Side-chain edits in a nanobody against a stress-response A/B barrel protein

The surface covered by this nanobody was a helical face of a bacterial stress-response A/B barrel domain-containing protein, where leucine, valine and alanine lay among charged side chains. All structures and binding effects described here were computed, and none was measured.

Target sequence: MIKHIVAWKLKEENKKENALKIKVALEDLKDFIPEIKHIEVGINLNNTSAAMDVVLYSEFDNMNDLNSYQVNPHHVKTSNFVKSVVTERKVVDYEV

Starting nanobody sequence: EVQLVESGGGVVQPGGSLRLSCAASGFPVSRAYLYWYRQAAGIERELIASINSRGKISYVDSVKGRFTISRDNSENTMYLQMNSLRAEDTGLYYCAAVRRVTMDIVTVYWGQGTLVTVSS

In silico complex, binder last:
Amino acid sequence: MIKHIVAWKLKEENKKENALKIKVALEDLKDFIPEIKHIEVGINLNNTSAAMDVVLYSEFDNMNDLNSYQVNPHHVKTSNFVKSVVTERKVVDYEV
Amino acid sequence: EVQLVESGGGVVQPGGSLRLSCAASGFPVSRAYLYWYRQAAGIERELIASINSRGKISYVDSVKGRFTISRDNSENTMYLQMNSLRAEDTGLYYCAAVRRVTMDIVTVYWGQGTLVTVSS
Repeated sequence: MIKHIVAWKLKEENKKENALKIKVALEDLKDFIPEIKHIEVGINLNNTSAAMDVVLYSEFDNMNDLNSYQVNPHHVKTSNFVKSVVTERKVVDYEV
Repeated sequence: EVQLVESGGGVVQPGGSLRLSCAASGFPVSRAYLYWYRQAAGIERELIASINSRGKISYVDSVKGRFTISRDNSENTMYLQMNSLRAEDTGLYYCAAVRRVTMDIVTVYWGQGTLVTVSS
């Protein structure tokens, strides 16, 4: 089981609306991308100096399925929108 | 045309109750993530409650146990039941809907707001 975790810092322009859009756009991918075993997007509640704005938590059976997810046309379109509204992206991929 | 229209705001004494409605047109509420926000004077709009398209409900701590979000798919309406109202609950209450419009487009819709005043 591969865990794919991504955290973003958003641009200040339209930040609250863009966080809502990211959440729906990513969580809806479950309906289109069968490799996704679990997907959840959280929006940060606690504003500390180290805080990011939005987090993706997702699960895949293996690295091949994660790679298939990342190149899926639905994901590519969603990723392009996310890139347009963020200033930072950090990723952790790990196996359990 | 997509519209969200809030109603049910008014003046109420501390400890009282109000029920807000958010009537949606142009899309089914069952297919959207739905939100209640409130805005006190001079403060940014804050999220207080949500219900997603799969029925998962969430509240912020300040309203847990006092407010109840629900939706009625046959009326195409979201509700916020507000009990045990306090002075700090005073503000404009907005509903929002976030939905996929096309394969590529997710859009946020806002209502106009309904005023809730808690005062003696």

Residues were numbered sequentially along each chain, without an antibody numbering scheme. Each variant was built on and compared with the reference, meaning the best design up to that point.

The first variant changed R to S at position 100 in the binder's CDR3. The arginine had formed a salt bridge with target D28 and a hydrogen bond to the backbone of target A25. Predicted binding was much weaker, and no reliable bound arrangement emerged. Serine, short and uncharged, probably could not replace either link.

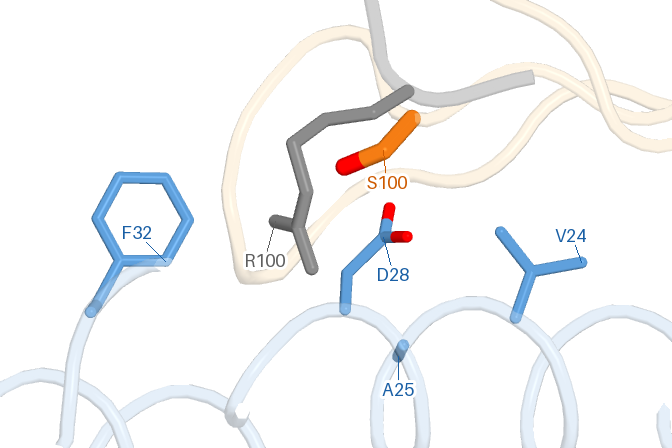
R to S at position 100 near target A25 and D28, with the old side chain gray, the new one orange and target residues blue. These views use one predicted model apiece and draw its polar contacts as dashes; the description keeps to bonds found in a majority of the models.

Binder V98, also in CDR3, rested against target L20 and V24. The edit V to A at position 98 was strongly disfavored by the calculation. The binder could not be placed with confidence, perhaps because removing two methyl groups left a gap over this nonpolar patch.

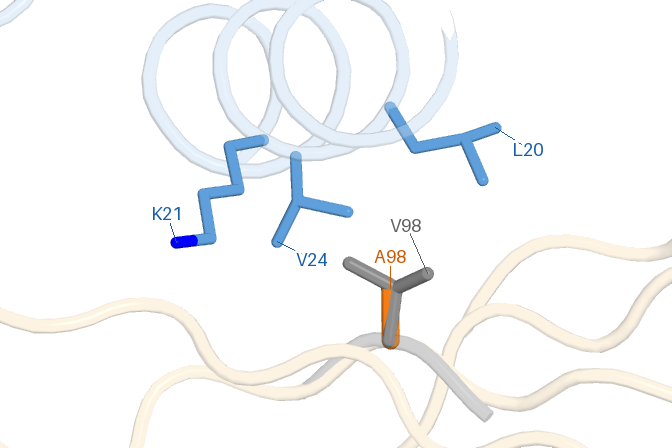
V to A at position 98, with target L20, K21 and V24.

Next came T to A at position 107, where the threonine only grazed target K21. Predicted binding improved, and this variant became the reference. Alanine made the same marginal contact, so the contacts did not explain the gain.

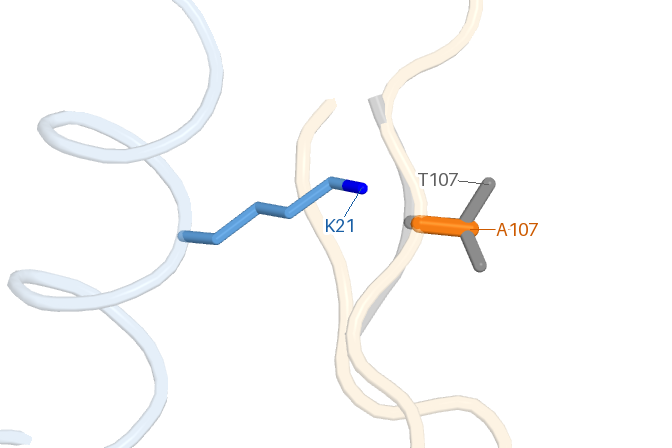
T to A at position 107, beside target K21.

One variant combined M to W at position 103 with V to E at position 106. The methionine had lain against target H74 and K77, and the valine against target K21, V24 and A25. The modelled interaction got far weaker, with no dependable pose. Tryptophan's bulk or a charge over nonpolar surface could have been responsible.

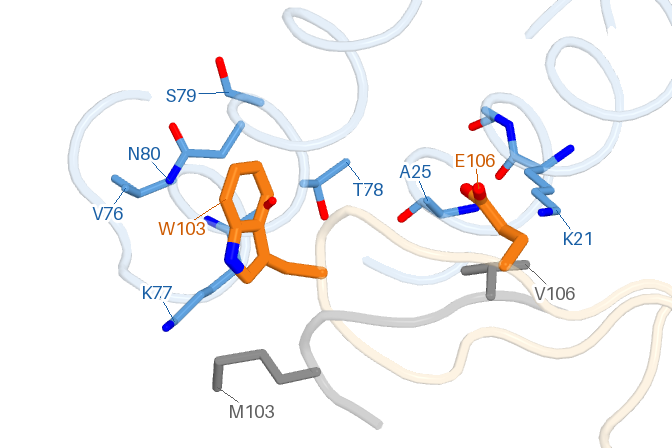
M to W at position 103 and V to E at position 106, overlaid on the reference pose near target K21, A25 and K77.

With A to R at position 107, a long, charged side chain replaced the alanine that skimmed target K21. Predicted binding was reduced. Arginine scarcely reached K21 either, and binder D104 lost its packing against target K77. A positive charge near a lysine may have been unwelcome, or the loop may simply have suited a small residue.

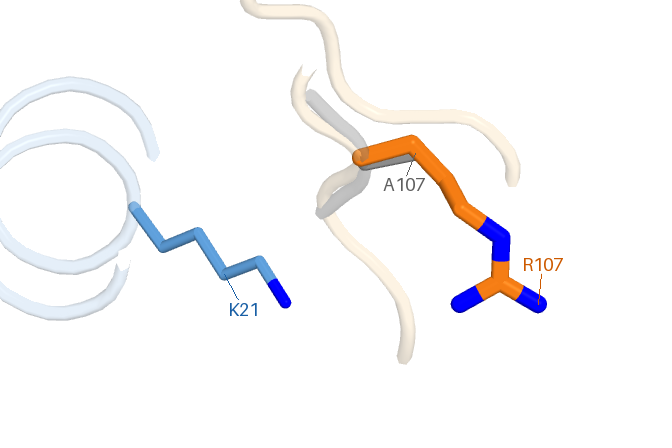
A to R at position 107, beside target K21.

In CDR1, binder Y33 covered target K23, V24 and E27 and hydrogen-bonded to E27. The calculation strongly disfavored Y to E at position 33 and gave no convincing complex. The edit likely sacrificed the ring's packing while setting a negative charge beside another.

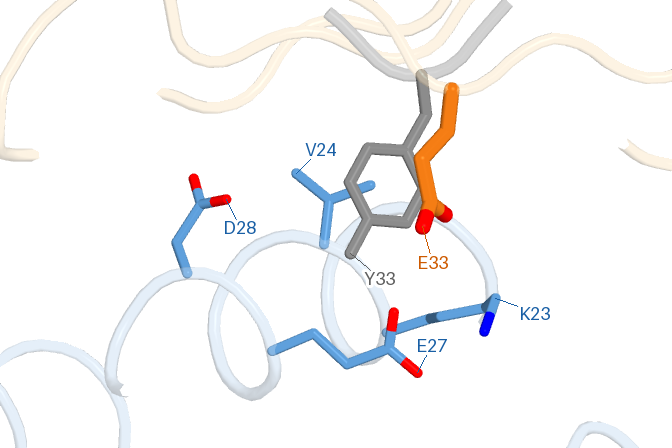
Y to E at position 33, with target K23, V24 and E27.

In CDR2, S to N at position 53 lengthened a side chain that lightly brushed target D28. Predicted binding was essentially unchanged, and the reference was kept. Asparagine gained a hydrogen bond to D28, but binder M103 and D104 both stopped packing against target K77, which may have offset it.

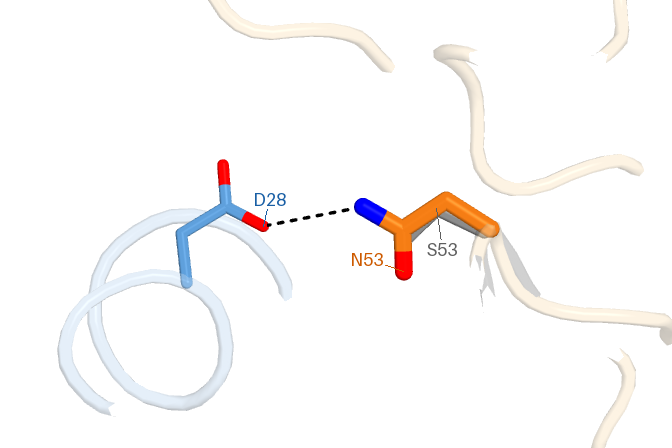
S to N at position 53, beside target D28.

Another variant paired N to T at position 52 with V to M at position 108. The asparagine had made slight contact with target E27, while the valine sat against target E17 and K21. Predicted binding was stronger, and both edits were carried forward. Binder T52 had no persistent contact, and M108 lay against target E17 and L20. Binder V98 also gained contact with target K21, while binder W110 lost its hydrogen bond to E17. The flexible methionine plausibly reached the leucine better, although neither edit was tested alone.

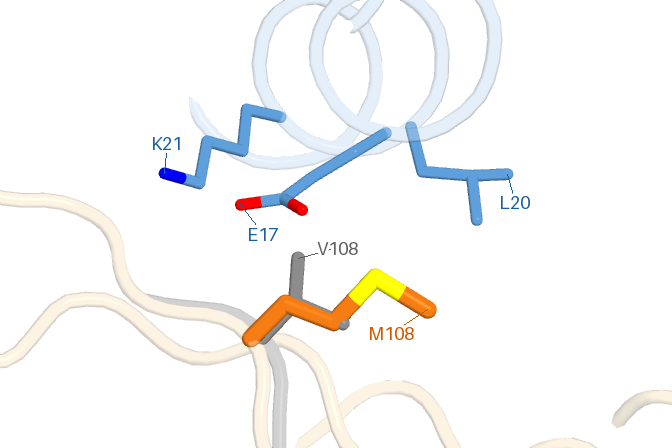
V to M at position 108, with target E17, L20 and K21.

The edits S to F at position 53 and R to A at position 54 came together. The serine had grazed target D28, whereas the arginine leaned on target K30 and formed a salt bridge with D31. Predicted binding was greatly reduced. Binder F53 only brushed D28 and D31, and A54 held no lasting contact. Losing the arginine's interactions without replacement was one possible cause, and a poorly accommodated ring another.

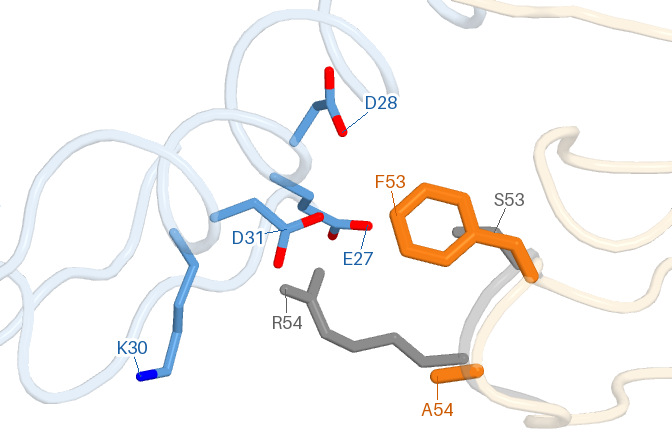
S to F at position 53 and R to A at position 54, with target D28, K30 and D31.

The edit M to Y at position 108 replaced the methionine lying on target E17 and L20. The modelled interaction became much weaker, and the binder's placement was uncertain. A rigid ring probably did not fit a space that had accepted valine and methionine.

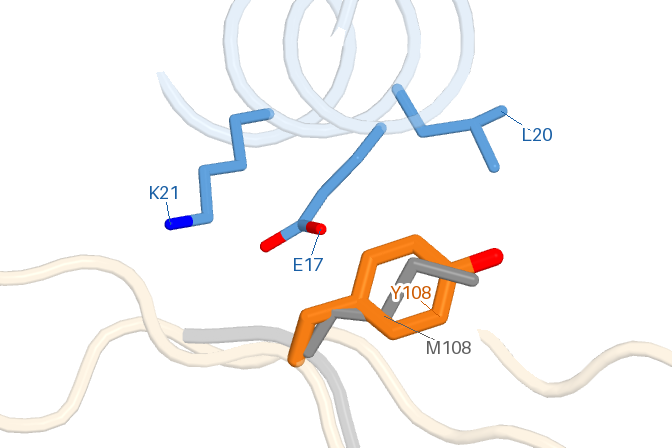
M to Y at position 108, with target E17, L20 and K21.

Binder Y35 in CDR1 also contacted target L20. With Y to L at position 35, predicted binding was weaker. Leucine retained that contact, but binder Y33 now touched L20 too and lost its hydrogen bond to target E27. This suggested that Y35 helped hold its neighbor in position.

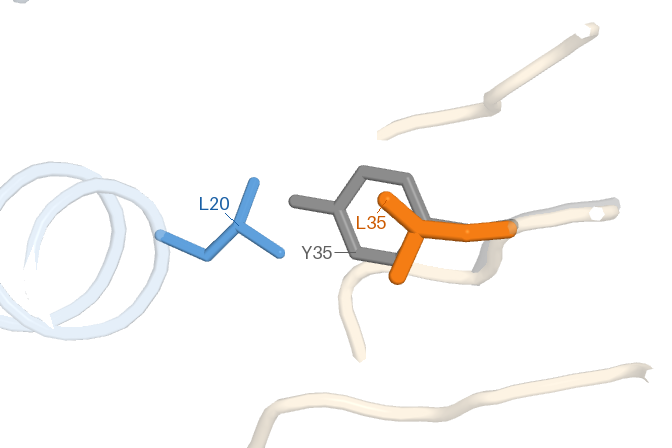
Y to L at position 35, beside target L20.

The next variant joined P to A at position 28 with R to F at position 54. The proline had no regular target contact, and the arginine engaged target K30 and D31. Predicted binding stayed about level, so neither edit was kept. Binder A28 likewise made no stable contact, and F54 just grazed target E27. The salt bridge to D31 thus appeared dispensable, at least in this combination.

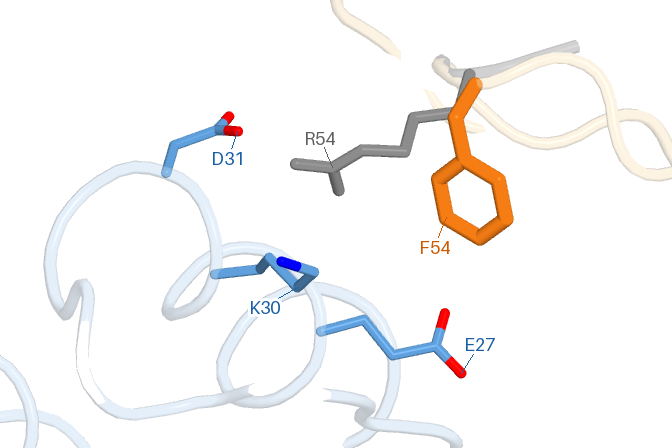
R to F at position 54, with target E27, K30 and D31.

The edit Y to T at position 33 exchanged the ring lying across target K23, V24 and E27 for a smaller hydroxyl-bearing side chain. It was heavily disfavored by the calculation, leaving no trustworthy pose. Since neutral threonine fared poorly as glutamate had, tyrosine's reach and broad surface probably mattered beyond any charge effect.

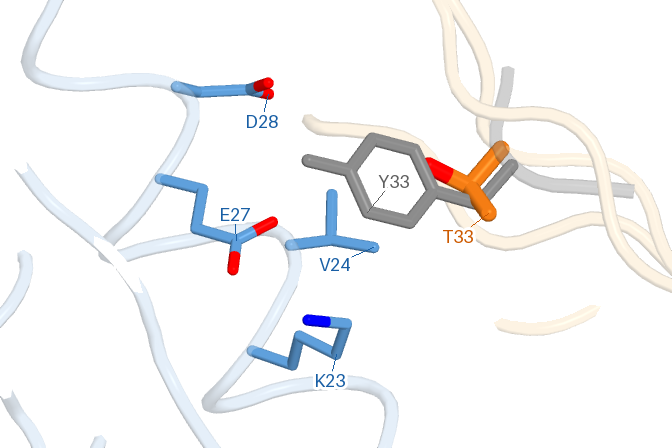
Y to T at position 33, with target K23, V24 and E27.

A single edit, R to Y at position 54, replaced the arginine that contacted target K30 and D31. The modelled interaction got stronger, making this the new reference. Tyrosine hydrogen-bonded to target E27, although binder framework residue E44 lost its salt bridge with target K16. The hydroxyl, which phenylalanine lacks, offered a likely explanation for the gain.

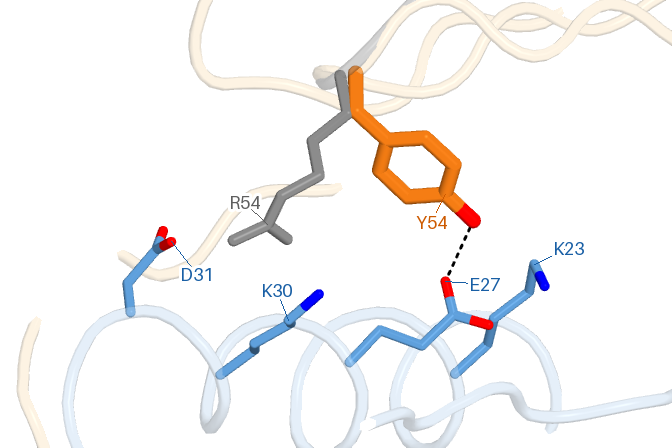
R to Y at position 54, with target E27, K30 and D31.

In this reference, binder M103 nestled against target P73, H74 and K77. After M to N at position 103, predicted binding was far weaker. Asparagine made only glancing contact with H74 and K77, and was presumably too short and polar to cover that surface.

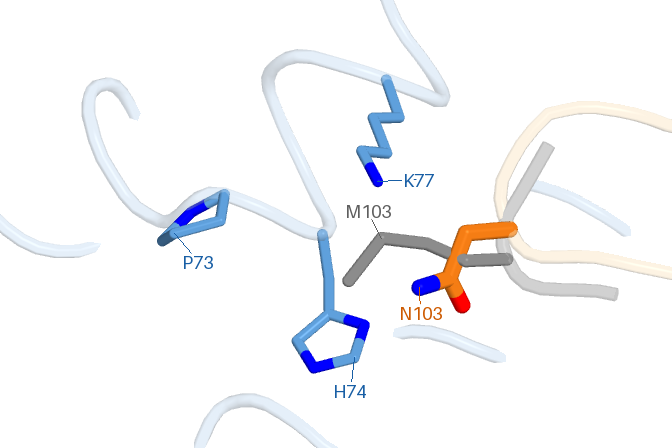
M to N at position 103, with target P73, H74 and K77.

The edit V to Y at position 106 was paired with M to R at position 108. The valine had covered target K21, V24 and A25, and the methionine target E17 and L20. The calculation sharply disfavored the pair and settled on no reliable complex. Crowding by the ring or a charge beside L20 might have contributed, but their effects could not be separated.

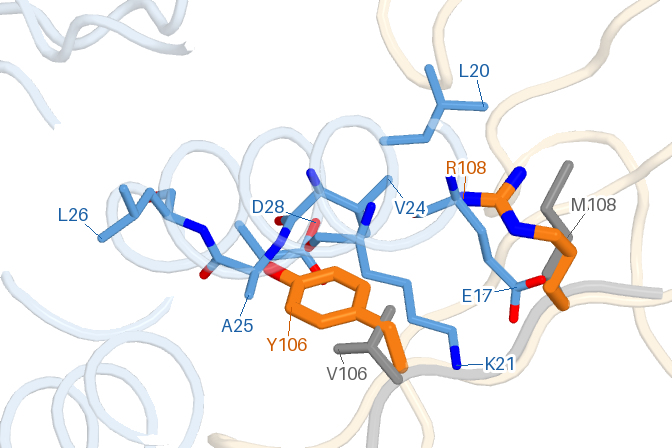
V to Y at position 106 and M to R at position 108, overlaid on the reference pose near target E17, L20, K21 and V24.

The best design overall carried N to T at position 52, R to Y at position 54, T to A at position 107 and V to M at position 108. Its predicted binding was much stronger than that of the start, with moderate confidence in the modelled interface.

Final nanobody sequence: EVQLVESGGGVVQPGGSLRLSCAASGFPVSRAYLYWYRQAAGIERELIASITSYGKISYVDSVKGRFTISRDNSENTMYLQMNSLRAEDTGLYYCAAVRRVTMDIVAMYWGQGTLVTVSS

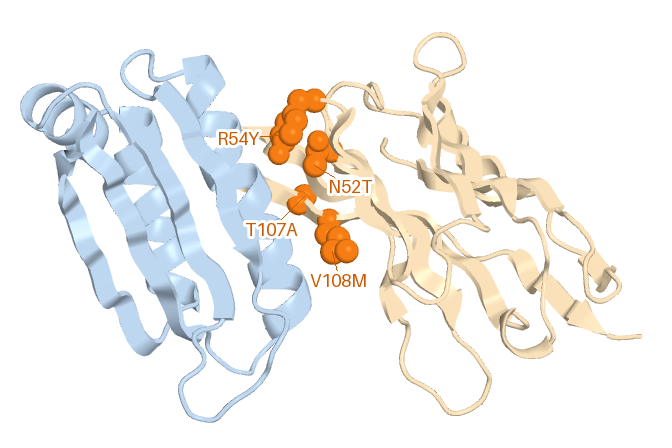
The whole final complex, with the target pale blue, the binder pale orange and side chains that differ from the start as orange spheres.

The predictions favored a binder that covered the target's L20, V24 and A25 patch with closely fitting side chains: valines at 98 and 106, tyrosine at 35 and methionine at 108, the last introduced only alongside T52. Another long, nonpolar side chain, binder M103, suited the surface around target H74. The target's acidic residues were best met by tyrosines at 33 and 54 hydrogen-bonding to E27 and by arginine at 100 pairing with D28, while a small alanine was preferred at binder position 107. The edits to avoid, by these predictions, were shorter side chains at 33, 35, 98, 100 or 103 and a bulky ring at 108. Charge or bulk at 106 also looked risky, though that evidence came only from paired edits.